# Shaping a minibinder against an OprB porin

A phenylalanine ends the target's chain, at the tip of a β-strand whose backbone is open to pairing. The target is an OprB family carbohydrate porin from Acidiphilium sp. PM, possibly one domain of it, and the binder is a 66-residue miniprotein.

Target sequence: MPGTYKIGGWYDSGAFPDQRFGSDGLSLANPASNGNPLMQHGNYSLYAVADQTVWQSSADKARTLNVFGRIMGAPDDQNLVDFFFNGGVTLTAPLPGRDNDQAGIDFGIGKVSSQAAALDQDSGAPAQTTEELIELTYQAQVTGWLVVQPDLQYVINPSGGVLDPNDPIHTLRNEFIAGARAVVTF

Starting binder: MKKLVITLANYTTDEEQAEKALFYIREMMEQLDKAAGFDDSFRRSIDRAQTEMAQNPFSVKLEDED

A model of the two together, with the target as the first chain:
Amino acid sequence: MPGTYKIGGWYDSGAFPDQRFGSDGLSLANPASNGNPLMQHGNYSLYAVADQTVWQSSADKARTLNVFGRIMGAPDDQNLVDFFFNGGVTLTAPLPGRDNDQAGIDFGIGKVSSQAAALDQDSGAPAQTTEELIELTYQAQVTGWLVVQPDLQYVINPSGGVLDPNDPIHTLRNEFIAGARAVVTF
Amino acid sequence: MKKLVITLANYTTDEEQAEKALFYIREMMEQLDKAAGFDDSFRRSIDRAQTEMAQNPFSVKLEDED
Repeated sequence: MPGTYKIGGWYDSGAFPDQRFGSDGLSLANPASNGNPLMQHGNYSLYAVADQTVWQSSADKARTLNVFGRIMGAPDDQNLVDFFFNGGVTLTAPLPGRDNDQAGIDFGIGKVSSQAAALDQDSGAPAQTTEELIELTYQAQVTGWLVVQPDLQYVINPSGGVLDPNDPIHTLRNEFIAGARAVVTF
Repeated sequence: MKKLVITLANYTTDEEQAEKALFYIREMMEQLDKAAGFDDSFRRSIDRAQTEMAQNPFSVKLEDED
């Protein structure tokens, strides 16, 4: 069954501000800090992307069940997000007579850098952790020139659990998003 | 060809909080798309719906396709 697998990375020799420490060696949250981040040289990330069909209907060759995953890592002293995963399952041709439609459910997670979380604690704020997503969607090829895609999303711990600037004794609430995307081709 | 893309969304919180709801996931999806390229147009459509709806309760965009 068909599958695609990619591994890669990027490197940037430029200067990147440290997530926690200043050029004076103090936490940026320390009252004695000079406020100037330590400049780190050389940043990078490593990633992998995978797509794999795991089942095909014998009765309808267009109907396939597919799994996908994407993962990324980066150093926690130069990057606000040091780990990311997104993955899920798609079903093509999910309904009889709908060979060009697709249904999907997926999950995402972004982890805040351990150094950024430590800076939160240095500041007396709650440490940021992970932001998470659950998504359910259906893409309908209504006709040759019209795609309509209803979509439901539930976001857990938005921004990794930062304080709400409009209510700073609480972190941001979980978010439910319901909507649709329409594409007209002409 | 041209594509007219219309997005409509509703949130349980205000628009300001909704913009922050997918901040890290949105940034990482954009970075990975630039670096690796997502080959499946459906997965790109999922990723676009995910990020566009988190940012705007209503948008209309005109796009060129490949």

Every structure and binding outcome here comes from computation, not experiment.

The binder's first strand pairs with the target's last, from F176 to F186. Its first helix lies against target V81, F84 and E131, and its second crosses a more polar surface that includes target R70, E135 and R181. Each round mutates the running best, initially the starting binder. Mutated positions always belong to the binder.

## Round 1: Position 38

Changing F to E at position 38 gives a variant predicted to bind about as tightly as the running best. The loop phenylalanine rests against target R70, whereas glutamate finds no lasting partner. The ring seems dispensable at this stage, but the mutation brings no advantage and is dropped.

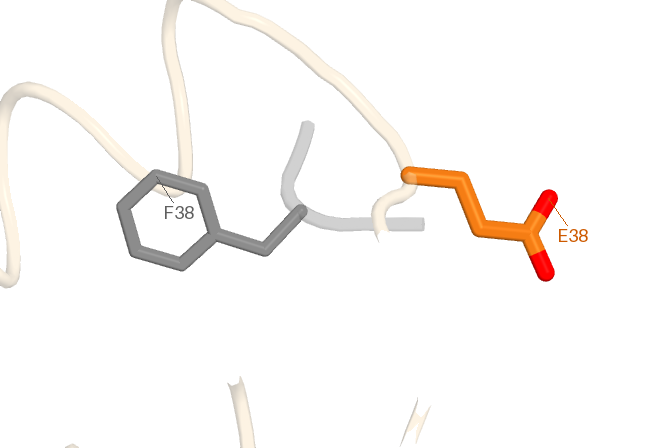
F to E at position 38, with the old binder overlaid on the new pose, the old side chain gray and the new orange; target residues, blue in the close-ups, are too distant to appear. Here and below, any dashes link polar atoms that lie close in one sampled model; some don't hold up in repeat predictions, and the text doesn't count them.

## Round 2: Position 48

Against the running best, R to I at position 48 ties on predicted affinity. Isoleucine removes a positive charge from beside target R181, but only grazes that residue. The salt bridge from binder R43 to target D51 also disappears, perhaps offsetting any relief. Arginine stays.

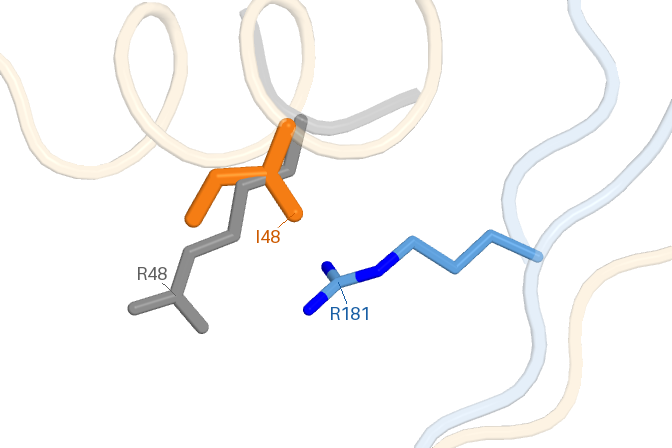
R to I at position 48, beside target R181.

## Round 3: Position 5

According to the prediction, V to I at position 5 makes no real difference to binding. Both β-branched residues suit a strand, and both lean on target R181 and V183. The extra carbon reaches no new partner, and valine remains.

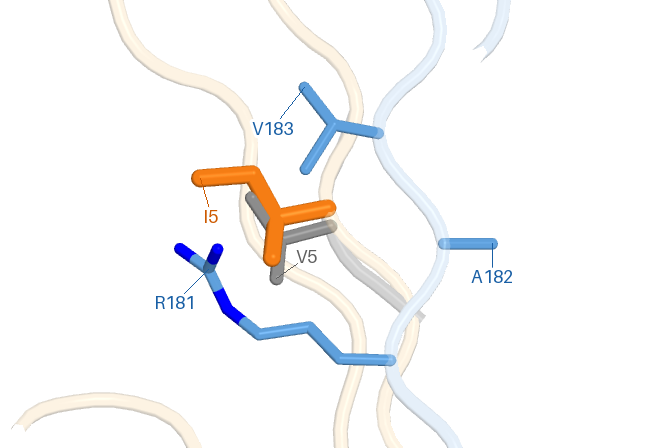
V to I at position 5, with target R181, A182 and V183.

## Round 4: Position 39

With D to I at position 39, affinity is estimated to be far lower than that of the running best. The loop aspartate forms a salt bridge with target K6, which isoleucine cannot do. That bridge may anchor the loop, although the variant has no reliable pose in which to check. Aspartate is retained.

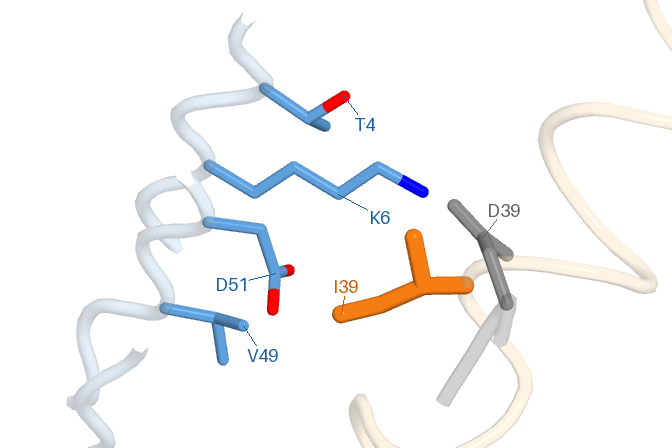
D to I at position 39, near target T4, K6, V49 and D51.

## Round 5: Position 14

The variant with D to L at position 14 is predicted to bind less tightly than the running best. Aspartate only brushes target N166, and leucine only brushes target R173 and E175. Binder T12 and A21 lose contact with target E175, suggesting that the cost lies in the loop's shape. Leucine is discarded.

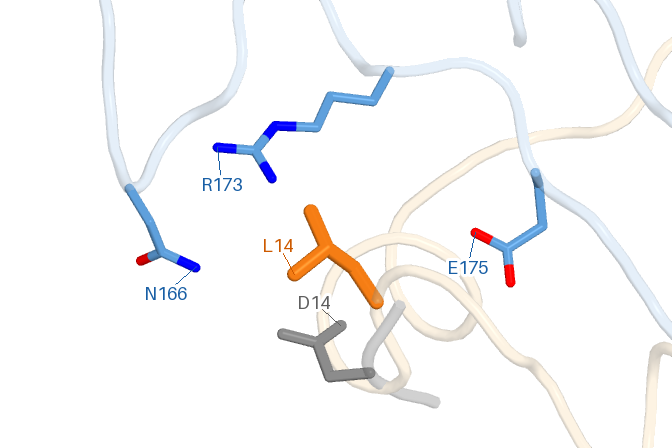
D to L at position 14, near target N166, R173 and E175.

## Round 6: Positions 3, 10, 17 and 22

This round combines K to Q at position 3, N to L at position 10, Q to N at position 17 and L to A at position 22. The variant wins on predicted affinity.

Binder Q3 adds a hydrogen bond to target T185, while L10 keeps its strand pairing and touches target G179. Binder N17 trades a hydrogen bond with target R173's backbone for one with D164. Binder A22 gives up contact with target L133 but bonds through its backbone to E131. No mutation can take sole credit, and all four are carried forward.

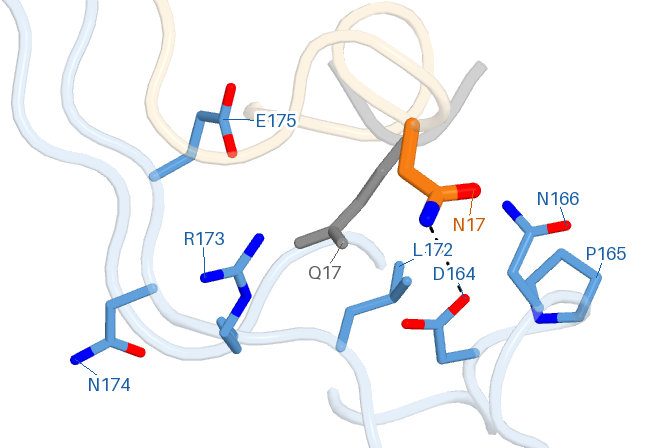
Q to N at position 17, with target residues including D164, L172 and R173.

## Round 7: Positions 2, 17, 28 and 52

The mutations are K to R at position 2, N to L at position 17, M to L at position 28 and E to A at position 52. The prediction has this variant binding far worse than the running best.

No trustworthy pose emerges. Leucine cannot make binder N17's hydrogen bond to target D164, nor alanine E52's salt bridge to target R181. Binder K2's fit against target F186, or M28's against target M72, V81 and F84, might also suffer. The cause is unresolved, and none is kept.

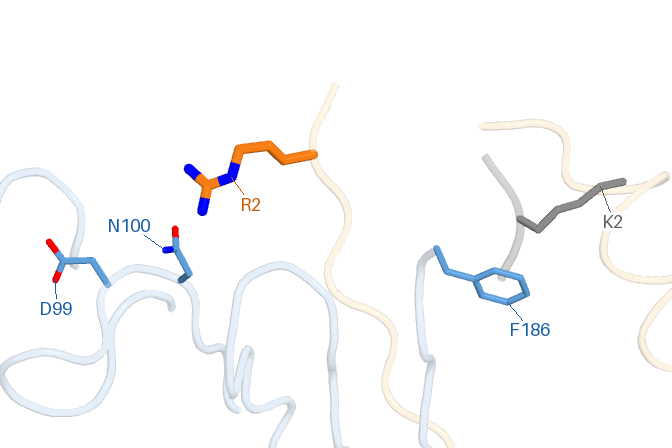
K to R at position 2, with the variant overlaid on the earlier pose near target D99, N100 and F186.

## Round 8: Positions 8, 18, 42 and 48

With L to R at position 8, A to M at position 18, F to Y at position 42 and R to K at position 48, estimated affinity falls below that of the running best.

Binder R8 preserves backbone pairing with target A180, M18 reaches target I177, and K48 leaves a positive charge beside target R181. Binder Y42 keeps target T90 and Q102 but loses A103, G104, T137 and Q139. Its hydroxyl may fit poorly, though it is not tested alone. The set is dropped.

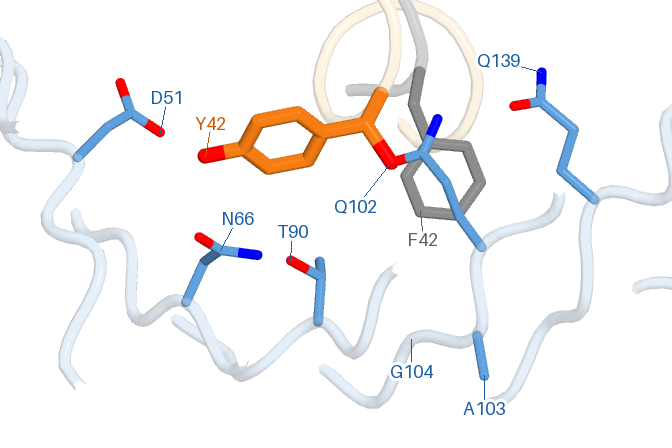
F to Y at position 42, with target residues including T90, Q102, A103 and Q139.

## Round 9: Position 53

Changing M to L at position 53 leaves the variant predicted to bind about as tightly as the running best. Leucine keeps contact with target D151 and G179 but loses I177 and A180. Methionine's longer reach seems to matter little, and the running best is unchanged.

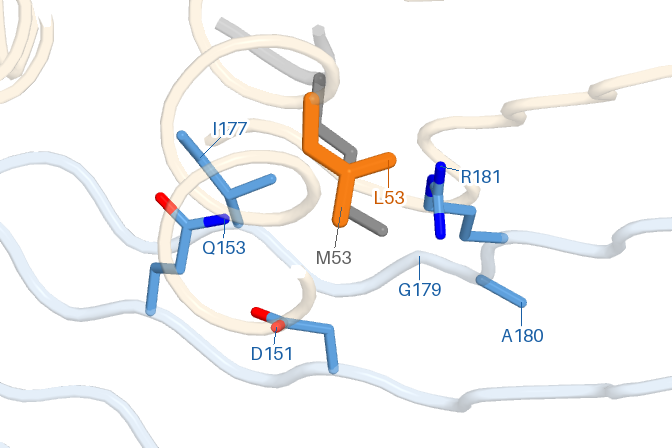
M to L at position 53, near target D151, I177, G179 and A180.

## Round 10: Position 49

Against the running best, A to Q at position 49 wins on predicted affinity. Alanine scarcely reaches the target. Glutamine extends from the second helix to hydrogen-bond with target T137, Q149 and D151, and lies against R181. An amide both donates and accepts hydrogen bonds, which probably suits this polar patch. Q49 is carried forward.

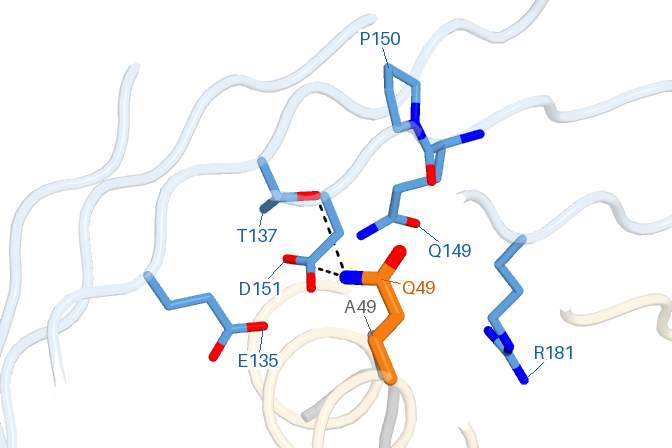
A to Q at position 49, with target residues including T137, Q149, D151 and R181.

## Round 11: Positions 6, 21, 52 and 62

Here we have I to V at position 6, A to S at position 21, E to P at position 52 and L to P at position 62. According to the prediction, binding is far worse than for the running best.

The pose shifts. Binder V6 still pairs with target A182, but S21 loses alanine's contacts with target V155 and E175. The prolines forfeit the salt bridge to target R181 and the contact with F186, respectively. Lacking a backbone NH, they may also disrupt their helix and strand, although the effects cannot be separated. All four are dropped.

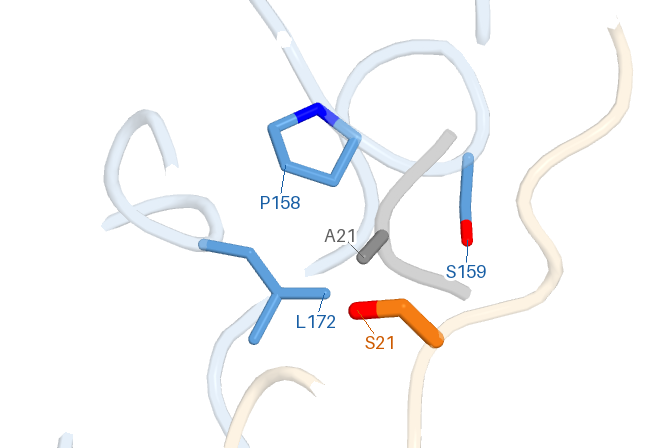
A to S at position 21, with the old binder overlaid on the new pose near target P158, S159 and L172.

## Round 12: Positions 11, 14, 46 and 47

This variant carries Y to F at position 11, D to E at position 14, I to E at position 46 and D to Q at position 47. Its affinity is estimated to be far lower than that of the running best.

Binder F11 preserves tyrosine's contacts, but E14 loses a salt bridge to target R173, and Q47 loses one to target R70. Binder E46 puts a negative charge beside target D106 and E135, where isoleucine sat uncharged. Repulsion and lost bridges are plausible contributors, and none of these mutations survives.

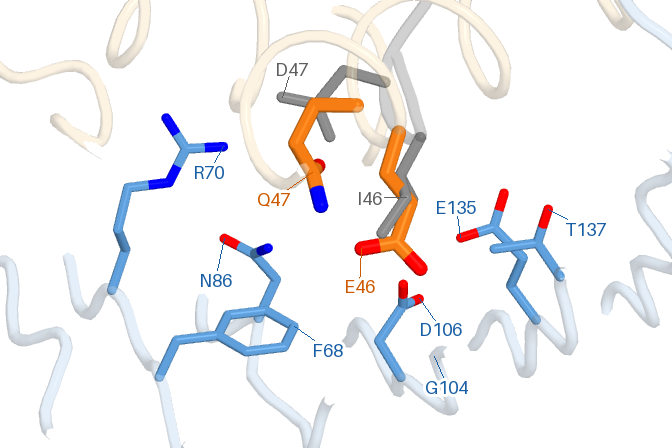
I to E at position 46 and D to Q at position 47, with target residues including R70, D106, E135 and T137.

## Round 13: Position 46

The variant with I to M at position 46 is predicted to bind more tightly than the running best. Methionine keeps isoleucine's contacts with target D106, E135 and T137, and adds F68, G104 and I105. A flexible, uncharged chain appears to fill this space more fully. M46 joins the running best.

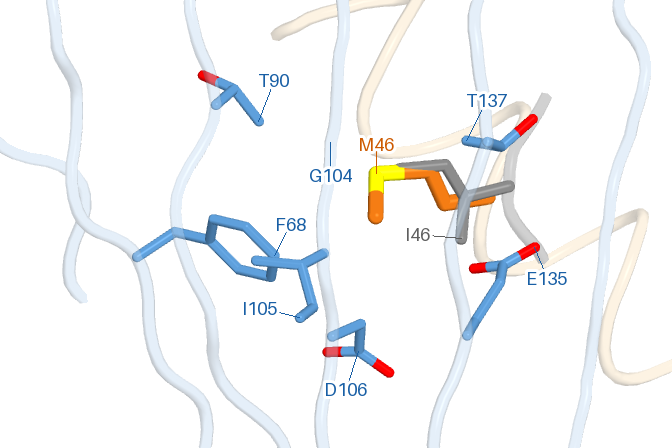
I to M at position 46, with target residues including F68, G104, D106 and E135.

## Round 14: Position 29

Changing M to L at position 29 produces a tie in predicted affinity. Leucine retains target F84 and adds R70 and N86, while binder L32 loses R70 and binder F38 loses target F68. Contact seems merely redistributed, and methionine stays.

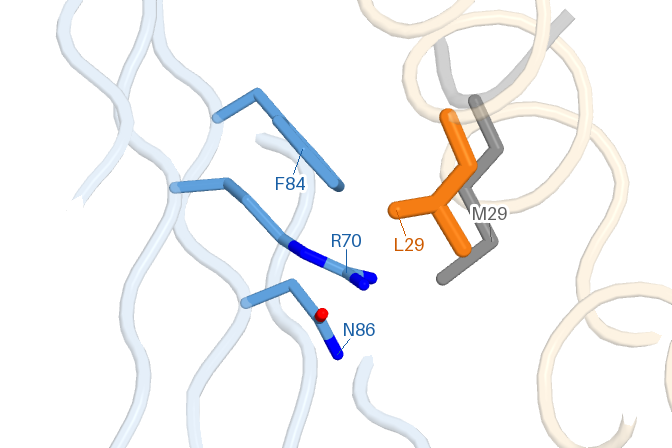
M to L at position 29, beside target R70, F84 and N86.

## Round 15: Position 14

According to the prediction, D to R at position 14 binds worse than the running best. Arginine removes a like charge near target D164 and forms a salt bridge with E175. Yet binder T13 loses its contacts with target R173 and E175's side chain, and binder N17 loses its bond to target D164. As with leucine, the surrounding loop may be disturbed. Aspartate remains.

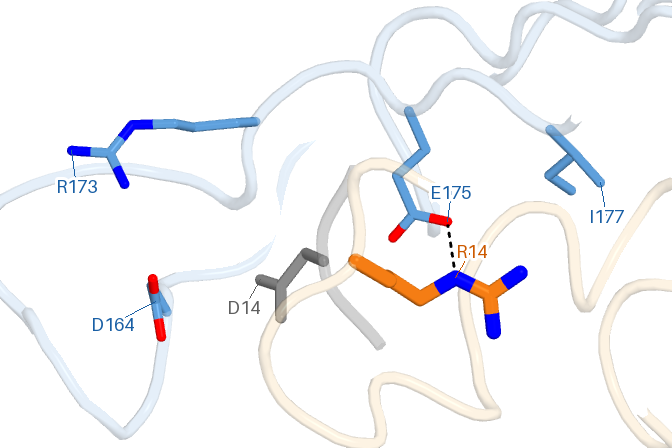
D to R at position 14, with target D164, R173, E175 and I177.

## Round 16: Position 4

With L to M at position 4, estimated affinity is close to that of the running best. Both residues bond to target V184 through the backbone, which probably explains why the side chain matters little. Leucine is retained.

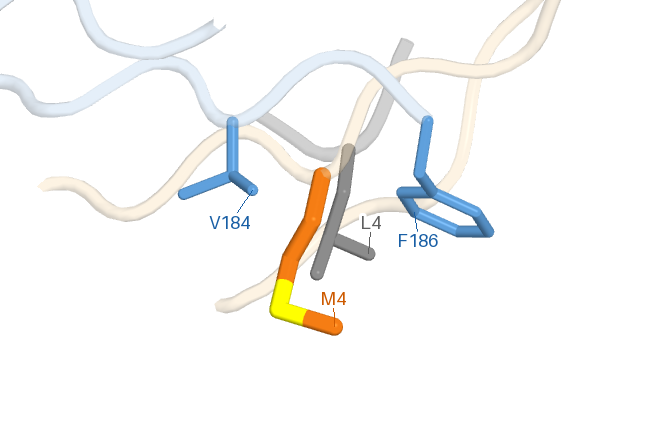
L to M at position 4, near target V184 and F186.

## Round 17: Position 24

The variant with Y to D at position 24 is predicted to bind less tightly than the running best. Tyrosine covers target L80, V81, V112 and S159, hydrogen-bonds to Q128, and bonds through its backbone to E131. Aspartate loses all this and puts a like charge near E131, apparently a poor exchange. It is discarded.

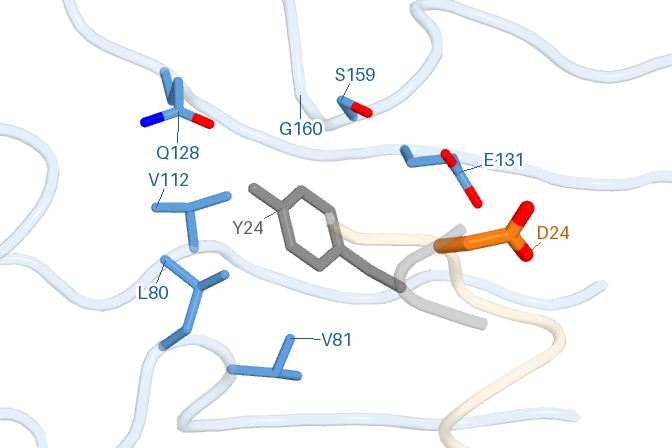
Y to D at position 24, with target residues including L80, V81, V112 and E131.

## Round 18: Position 24

Against the running best, Y to V at position 24 wins on predicted affinity. Valine keeps the backbone bond to target E131 and contact with V81 and S159, and adds G110. Binder F23 now reaches target L80 and S159. Together with aspartate's result, this suggests that nonpolar character matters more here than tyrosine's ring or hydroxyl. V24 is kept.

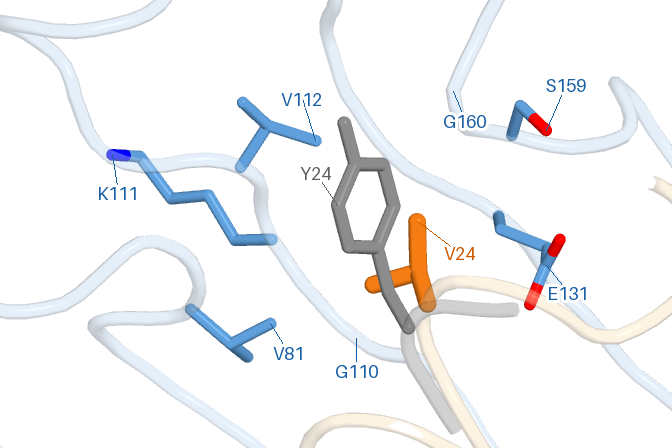
Y to V at position 24, with target residues including V81, G110, E131 and S159.

## What the target wants

The design from round 18 is the overall best, with a confidently modelled interface and predicted binding far better than the starting binder's. It carries Q3, L10, N17, A22, V24, M46 and Q49.

Final binder: MKQLVITLALYTTDEENAEKAAFVIREMMEQLDKAAGFDDSFRRSMDRQQTEMAQNPFSVKLEDED

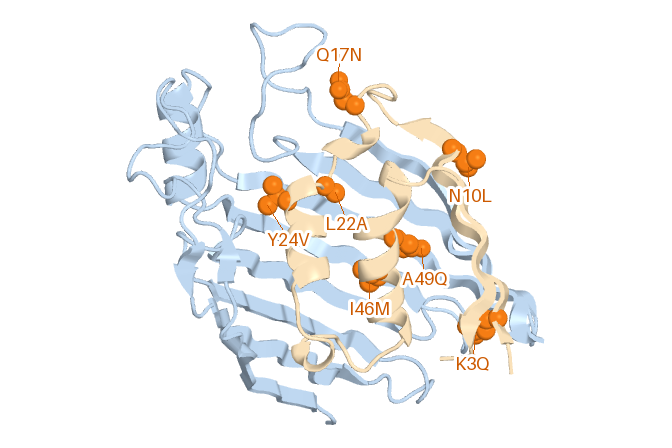
The final complex, with the target pale blue, the binder pale orange and side chains that differ from the start as orange spheres.

The predictions favor a binder strand paired along the target's last strand, with room for conservative swaps at positions 4 and 5. They favor a compact nonpolar residue at position 24 beside target V81, a flexible nonpolar chain at 46 reaching target F68, and a neutral amide at 49 among target T137, Q149 and D151. Aspartate is favored at 39, facing target K6, and in the loop at 14.

Binder M28, F42, D47 and Q3, L10, N17 and A22 are reasonable to retain, though their support comes only from combined mutations. The predictions argue against an acid at 24, isoleucine at 39, and leucine or arginine at 14. More tentatively, they discourage an acid at 46 and prolines in the second helix or second strand.